# Design review: a minibinder against a PAS domain-containing protein

The target is a PAS domain-containing protein from Alphaproteobacteria, possibly a single domain of it, and the binder is a 72-residue minibinder. Every structure and outcome here is a computed prediction, not a laboratory measurement.

Target sequence: MTGDRGRRVMVERLQKTASEICPAHLEQPTLAAVLDYWQQKRGDRIMPARADINPLELKEHLGWIILVDVLPDFADFRYRLIGTKVSRYFGEESTGRTVSEAFGRFGPGAVKGVQAIHRKAARDHVPMRAYGGAAWLADGFDYFDALFLPLSDDGKTANMILSAFTFDYSAVQAKSQSALP

Starting design: MKERKLSKEEKKEIFQESDSKEPVFILEDENGKIYVLVSDDDDVVIKTIEEAKSKELENLPPIIKRIIKEIQ

Predicted starting complex, target first:
């Protein structure tokens, strides 16, 4: 009746909580497809090169794709390609602009936060996922889910990031969408 | 402590309560490890929950603290 039985009951409670674990973090088909594509292209390497990536092979997802240059010393990141769906949610076309230029209107916290995500992916040479609220990006309370996949032309330093960025509409956003022209 | 993955619906419900004008999000790596953004003076640093100091965790946005509690 002692420690072993008490420990077993606690384990059963933990297993019950574990059985409520959400589905895989890539519930969005676009994110799953882009990650799978990146993994296939890298093969046994740490990262694929930009030349391994052909955006036309992701054509049904192109509206959600972002390609970003990593600037020297990871100081900032410049948008090379932004899918049209992503541009709509960012509220402007930012191709050719840096993160500082594109997110400056939201304040230094937004700039630093977006830079930190890119810097983490680039420095660690690993896929990174970010998910959260999008109220700071668009009207209402939106949920976003995004993937950041580093690319390296020399196999050592990440020089670009392939990203996929999706939004799910909230109940508030669904009302606003019905009012759209 | 055990970790659980939140469903997309649970994440949306939690983040719908946020009216923050600042970026509010969680980072995950390919192994499911969770990272948060913490402020360090005028800088922003990414740390795992284990690396973050108690003060940094306390200063996280309420919605992020709630997410961390849910995934423990």
């Amino acid at each position: 009746m002692t420690g072993d039985r008490g420990r077993r009951v606690m384990v059963e409670r933990l297993q019950k909580t574990a059985s409520e674990i959400c589905p895989a973090h890539l519930e969005q088909p676009t994110l799953a497809a882009v990650l799978d594509y990146w993994q296939q292209k890298r093969g046994d390497r740490i990262m694929p090169a930009r030349a391994d990536i052909n955006p036309l092979e992701l054509k049904e997802h192109l509206g959600w794709i972002i390609l970003v240059d990593v600037l020297p010393d990871f100081a900032d990141f410049r948008y090379r390609l932004i899918g049209t769906k992503v541009s709509r949610y960012f509220g402007e076309e930012s191709t050719g602009r840096t993160v500082s230029e594109a997110f400056g209107r939201f304040g230094p916290g937004a700039v630093k936060g977006v830079q930190a995500i890119h810097r983490k992916a680039a420095r660690d040479h690993v896929p990174m996922r970010a998910y959260g609220g999008a109220a700071w990006l668009a009207d209402g309370f939106d949920y976003f889910d995004a993937l950041f996949l580093p690319l390296s032309d020399d196999g050592k330093t990440a020089n670009m990031i392939l990203s996929a960025f999706t939004f799910d509409y909230s109940a508030v956003q669904a009302k606003s969408q019905s009012a759209l022209p | 402590m055990k970790e659980r993955k939140l469903s997309k619906e649970e994440k949306k419900e939690i983040f719908q309560e946020s009216d923050s004008k600042e970026p509010v999000f969680i980072l995950e790596d390919e192994n499911g490890k969770i990272y948060v953004l913490v402020s360090d003076d005028d800088d922003v640093v990414i740390k795992t929950i284990e690396e973050a100091k108690s003060k940094e965790l306390e200063n996280l946005p309420p919605i992020i603290k709630r997410i961390i509690k849910e995934i423990q």

The binder's strand 1 lies along a target strand, with V24, I26 and E28 making backbone hydrogen bonds to target G133, Y131 and R129. Binder E28 also forms a salt bridge with that arginine. On one side of this pairing, K11 and F15 of binder helix 1 rest on target Y131 and Y143. On the other, binder F25 and L27 meet target I117, while binder Y35, V44 and I46 lie along the same target helix, between K112 and K120.

Each mutant is built on the baseline, the best design so far, and compared with it. Changes always refer to the binder.

## Helix 1 and the paired strand

F15Y adds a hydroxyl to a helix 1 ring that rests on target Y131, G132, G133 and Y143. With this change, the complex is predicted to form more readily, and the mutant becomes the baseline. The binder shifts, bringing Y15 against target A135, F141, D142 and K175, and binder M1 against target P127, M128 and R129. Tyrosine may suit this partly polar patch because it keeps an aromatic face while offering a polar tip.

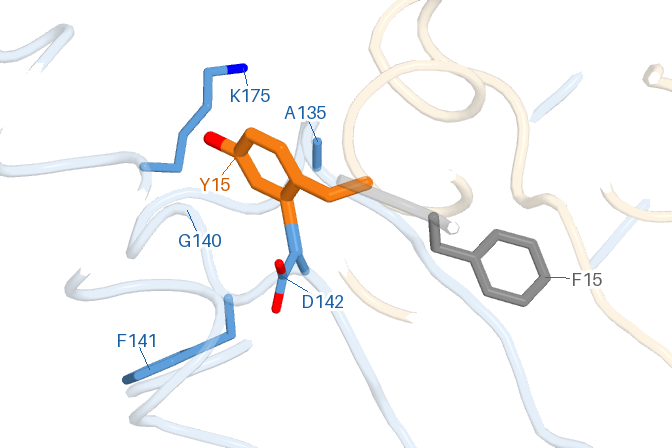
F15Y near target A135, F141, D142 and K175, with the old binder laid onto the new pose, the old side chain gray, the new one orange and target residues blue. Dashes in these pictures mark polar contacts in a single prediction; some don't hold up in repeat predictions, and the text doesn't count them.

Y15K+E22S+I26L replaces that tyrosine, a loop glutamate that touches target G109 and hydrogen-bonds through backbone to target W136, and the strand 1 isoleucine on target Y131. Here the combination lowers predicted binding, so the baseline stays. In the shifted pose, K15 retains only target A135, S22 merely grazes its neighbors, and L26 keeps the strand pairing. Losing the ring is a plausible cost, but the changes cannot be separated.

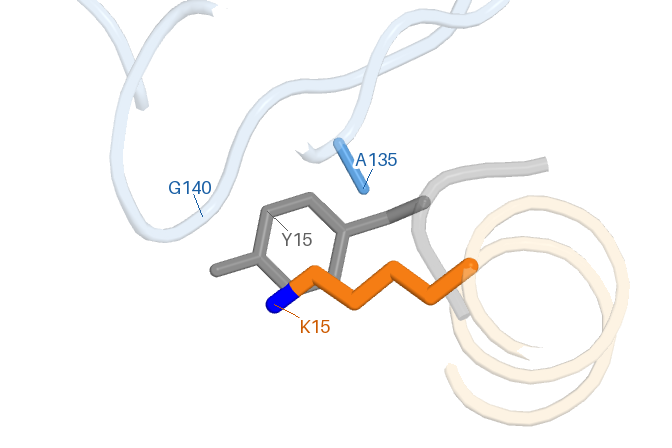
Y15K near target A135 and G140, with the old binder laid onto the new pose.

D19G removes the side chain of a loop residue after helix 1 that only brushes target A135. Once it is introduced, the design is expected to be a much weaker binder, and the change is dropped. G19 still brushes the alanine, but the binder moves and its M1 leaves the target. Local contacts do not explain the size of the loss, though glycine may loosen the link between helix and strand.

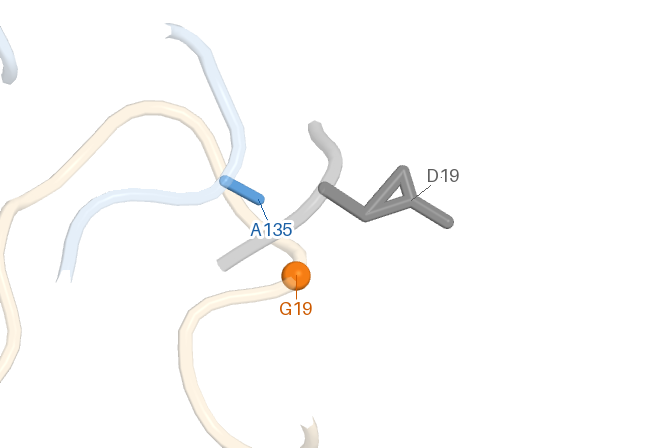
D19G beside target A135.

I26V+I34E+E56G shortens the strand 1 residue on target Y131, puts a charge at a strand 2 position that grazes the same ring, and trims a loop residue with no lasting target contact. With these changes, the modelled complex forms far less readily, and none is kept. V26 preserves the pairing and E34 hydrogen-bonds to target Y131, but the pose shifts and binder M1 again loses its hold. A new hydrogen bond is not enough here, and the cost cannot be assigned to any one change.

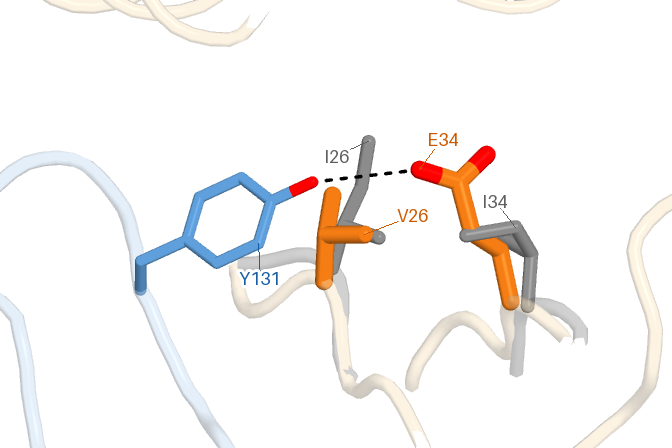
I26V and I34E around target Y131.

## Helix 2 and the N-terminal loop

I49F enlarges a helix 2 residue that has no stable contact with the target. The change lowers computed binding, leaving the baseline in place. F49 does not reach the target either, but binder L37 gains target G113 while binder Y35 loses target M128. The bulkier ring may act indirectly, by nudging strand 2.

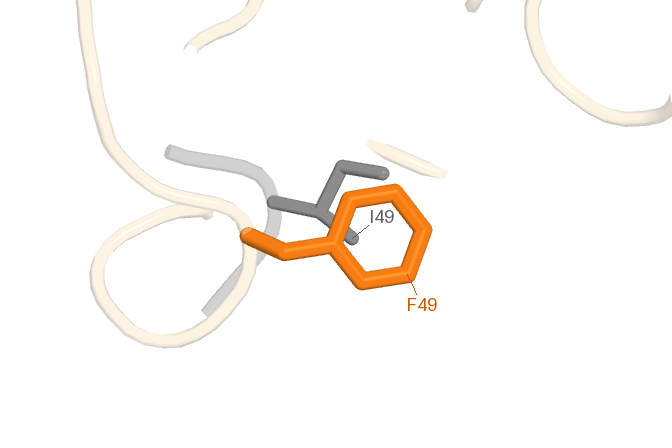
I49F, with no target residue close enough to draw.

E3V changes an N-terminal glutamate that lies against target H25, L26 and E27 and hydrogen-bonds to the backbone of the latter two, despite the like charge of E27. The mutant is predicted to be a much weaker binder and is set aside. V3 settles instead on target L31, R129 and L147, while binder R4 loses target Y131 and binder Y15 loses target A135. Valine's side chain cannot make those hydrogen bonds, and its move to a more hydrophobic patch may pull the binder out of position.

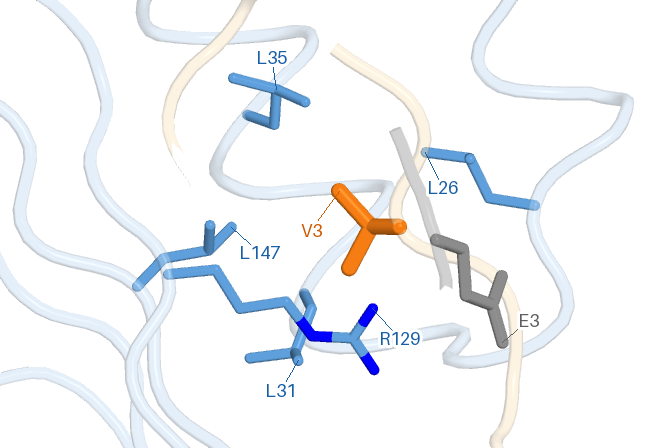
E3V among target L26, L31, L35, R129 and L147, with the old binder laid onto the new pose.

R4D reverses the charge of the next loop residue, which leans on target Y131. If the binder takes this change, the complex is expected to form far less readily, so R4 stays. D4 finds no steady partner, binder M1 comes away, and binder Y15 moves toward target G132, G133 and Y143. A short carboxylate is probably a poor substitute for arginine's long, flat-ended side chain against an aromatic ring.

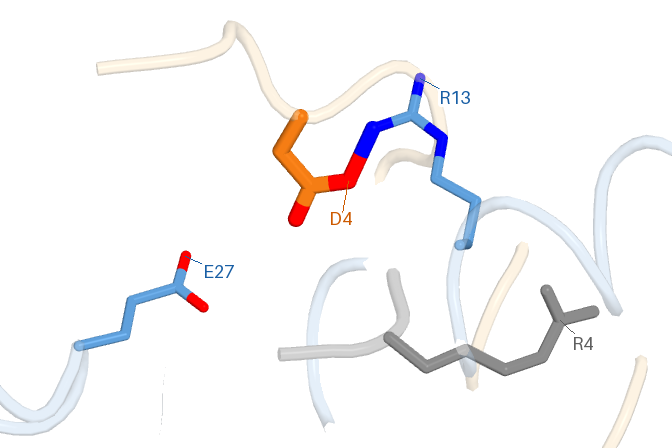
R4D with target R13 and E27, the old binder laid onto the new pose.

## Around target M128 and Y131

D29R puts a long, positive side chain at the end of strand 1, where aspartate touches target M128. Here the change sharply lowers predicted binding and is not kept. The mutant has no reliable placement on the target, so its contacts cannot be read. Arginine may crowd the end of the strand pairing or disturb the binder's own turn.

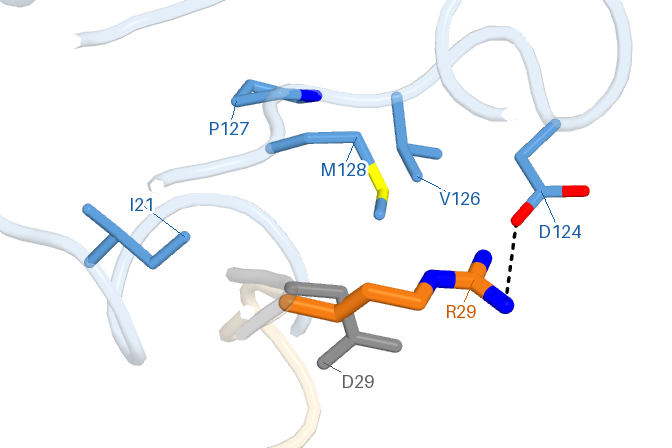
D29R near target I21, D124, V126, P127 and M128.

K11I+D19G+I34Q replaces a helix 1 lysine that rests on target Y143 and forms a salt bridge with target D168, along with the residues that graze target A135 and Y131. Together they give a tighter binder in the prediction, and all three enter the baseline. In the new pose, I11 covers target Y131, G132 and Y143, Q34 hydrogen-bonds to target Y131, and G19 has no lasting contact. Binder K8 takes over the salt bridge to target D168.

A hydrophobic side chain between the tyrosines, with a lysine nearby to meet the acid, is a plausible basis for the gain, though this mutant isolates nothing. D19G, costly alone, is accommodated in this company. Binder M1 loses its contacts here too, so they are not essential.

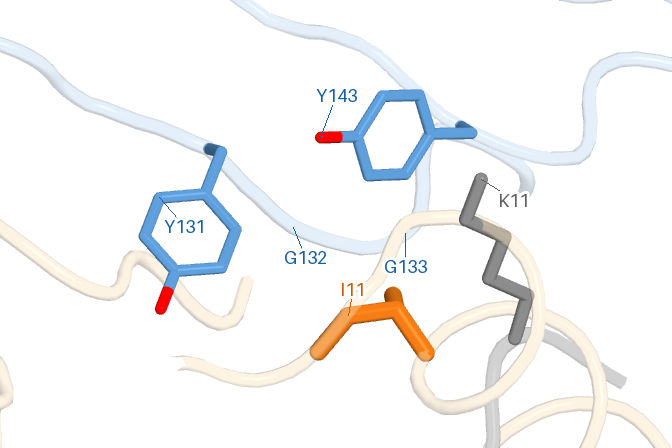
K11I against target Y131, G132, G133 and Y143, with the old binder laid onto the new pose.

I26L, now alone, alters the branching of the strand 1 residue that pairs with and rests on target Y131. The modelled complex forms about as readily, and the baseline keeps I26. Leucine preserves both interactions, while binder S39 gains a hydrogen bond to the backbone of target G109 and binder D42 loses its bond to target K112. Either aliphatic shape seems to fit, which suggests that I26L was not the main problem in Y15K+E22S+I26L, although the baseline differed.

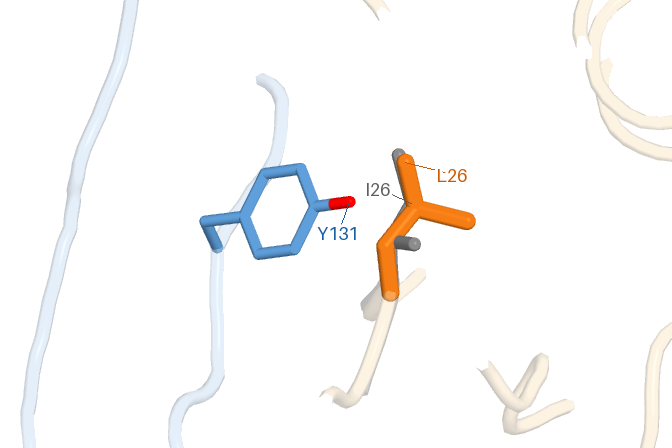
I26L beside target Y131.

## Strand 2, the loop before strand 1 and the binder's helices

L37G strips a strand 2 side chain from target G113 and I117. The change keeps predicted binding roughly steady and is not adopted. G37 makes no stable contact, but the binder shifts, adding binder L27 against target K120 and binder Y15 against target G132 while shedding some other contacts. This rearrangement may make up for the missing leucine.

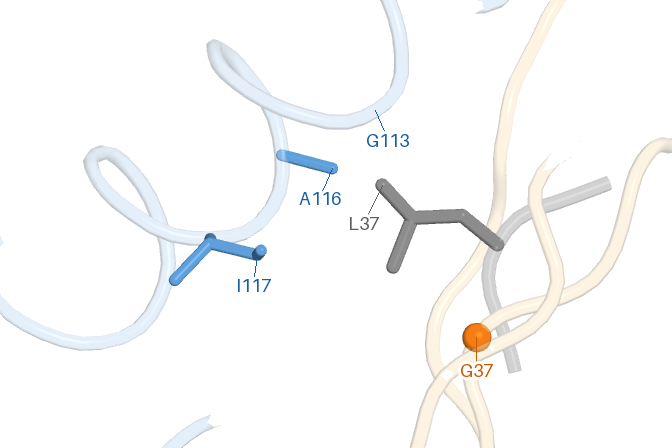
L37G facing target G113, A116 and I117.

E22A shortens a loop residue that, in this baseline, only skims target W136. The mutant is expected to be neither a tighter nor a weaker binder, and E22 stays. Alanine skims the tryptophan in the same way, with small gains and losses elsewhere. The glutamate's charge apparently contributes little in this pose.

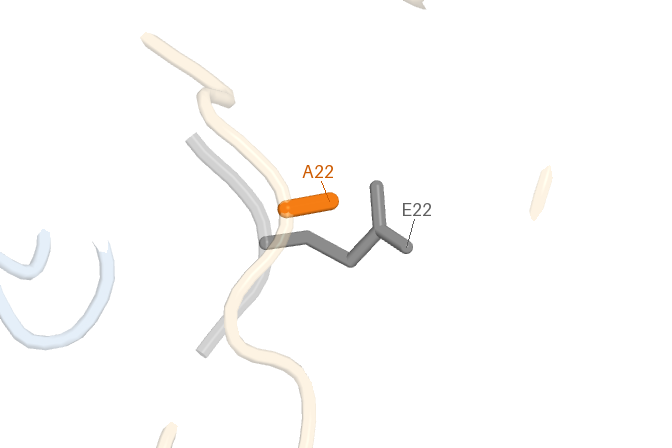
E22A, with no target residue near enough to show.

I11K returns lysine to the helix 1 position covering target Y131, G132 and Y143, leaving G19 and Q34 in place. The complex is predicted to form far less readily, and I11 is retained. No dependable pose emerges. This mutant isolates position 11 and shows that the baseline relies on isoleucine, probably because it covers the aromatic patch without bringing a charge into it. Earlier designs do dock with K11, so the size of the penalty may depend on G19 and Q34.

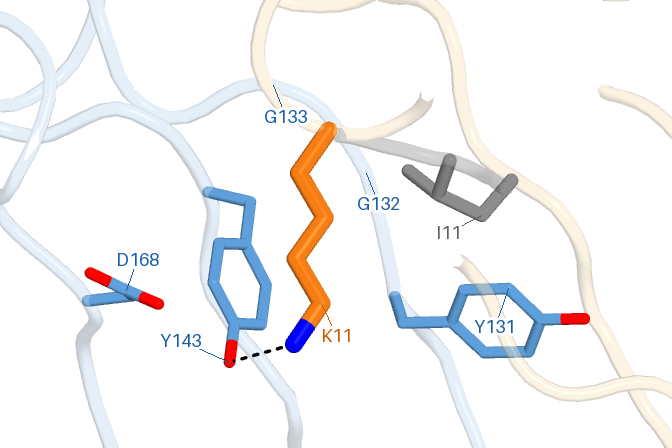
I11K near target Y131, G132, G133, Y143 and D168.

E13D+P23E+L27Q changes a helix 1 residue with no steady target contact, the loop proline on target A110 and W136, and the strand 1 leucine on target I117, M128 and A130. The combination greatly lowers computed binding, and the baseline stands. Again the binder cannot be placed with confidence. Putting polar groups on two largely hydrophobic patches is a likely cause, but no change is tested alone.

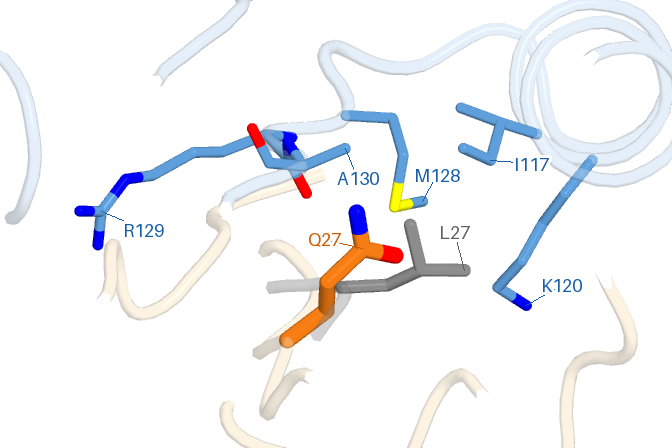
L27Q near target I117, K120, M128, R129 and A130, with the mutant laid onto the earlier design's pose.

I68V removes a methyl group from a helix 3 residue that has no stable contact with the target. Once it is introduced, the design becomes a tighter binder in the prediction and takes over as the baseline. V68 also stays off the target. Binder L6 gains a backbone hydrogen bond to target Y131 and binder V24 recovers its pairing with target G133, while binder P23, F25 and D29 each give up some packing. A small adjustment within the binder may be responsible, but the contacts do not establish why.

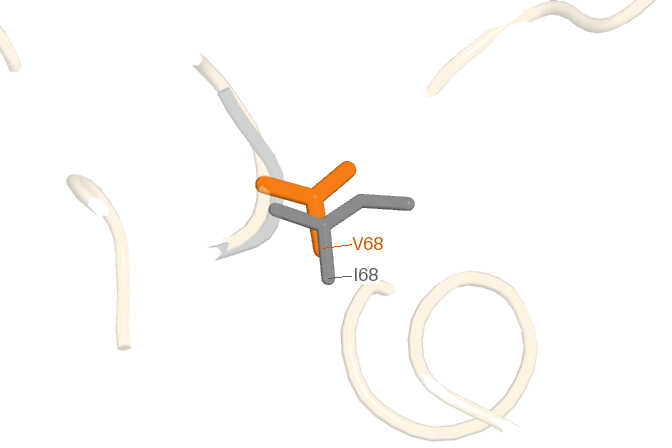
I68V, with no target residue within drawing range.

## What this target wants

The best design overall carries K11I+F15Y+D19G+I34Q+I68V. It is predicted to bind far better than the start, and its interface is modelled with confidence.

Final design: MKERKLSKEEIKEIYQESGSKEPVFILEDENGKQYVLVSDDDDVVIKTIEEAKSKELENLPPIIKRIVKEIQ

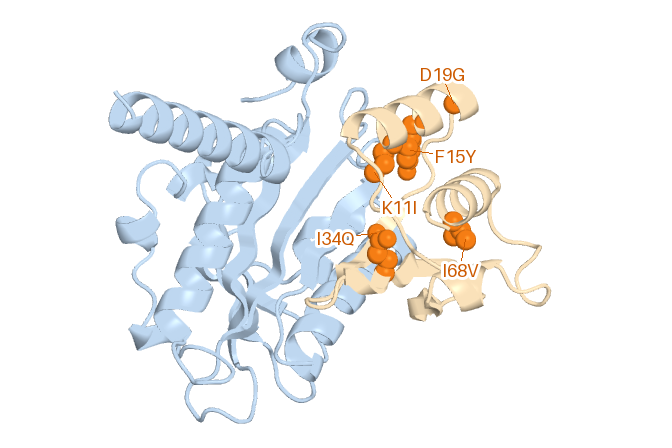
The whole final complex, with the target pale blue, the binder pale orange and side chains that differ from the start as orange spheres.

The predictions favor a binder that pairs its V24, I26 and E28 backbone with target G133, Y131 and R129 and covers the surface on both sides. On the helix 1 side, the clearest preferences are isoleucine over lysine at binder position 11, against target Y131 and Y143, and tyrosine over phenylalanine at position 15, which ends up on target G133 and A135. Position 26 accepts isoleucine or leucine.

On the other side, the best model keeps hydrophobic residues at binder P23, F25 and L27, against target W136, F144, I117 and M128, with binder Y35, V44 and I46 along the target helix. Polar partners surround these patches: binder K8 and K12 meet target D168, binder K21 meets target D139, binder E28 meets target R129, and binder Q34 bonds to target Y131. These contacts are not tested individually. Binder E22 and L37 can each be trimmed at little predicted cost.

The predictions argue against lysine at position 11 in this design and, less directly, against polar replacements at 23 and 27. In the earlier pose they also disfavor E3V, R4D, D29R, I49F and D19G on its own. Positions away from the target deserve attention too, since changes at both 49 and 68 alter predicted binding without any steady contact of their own.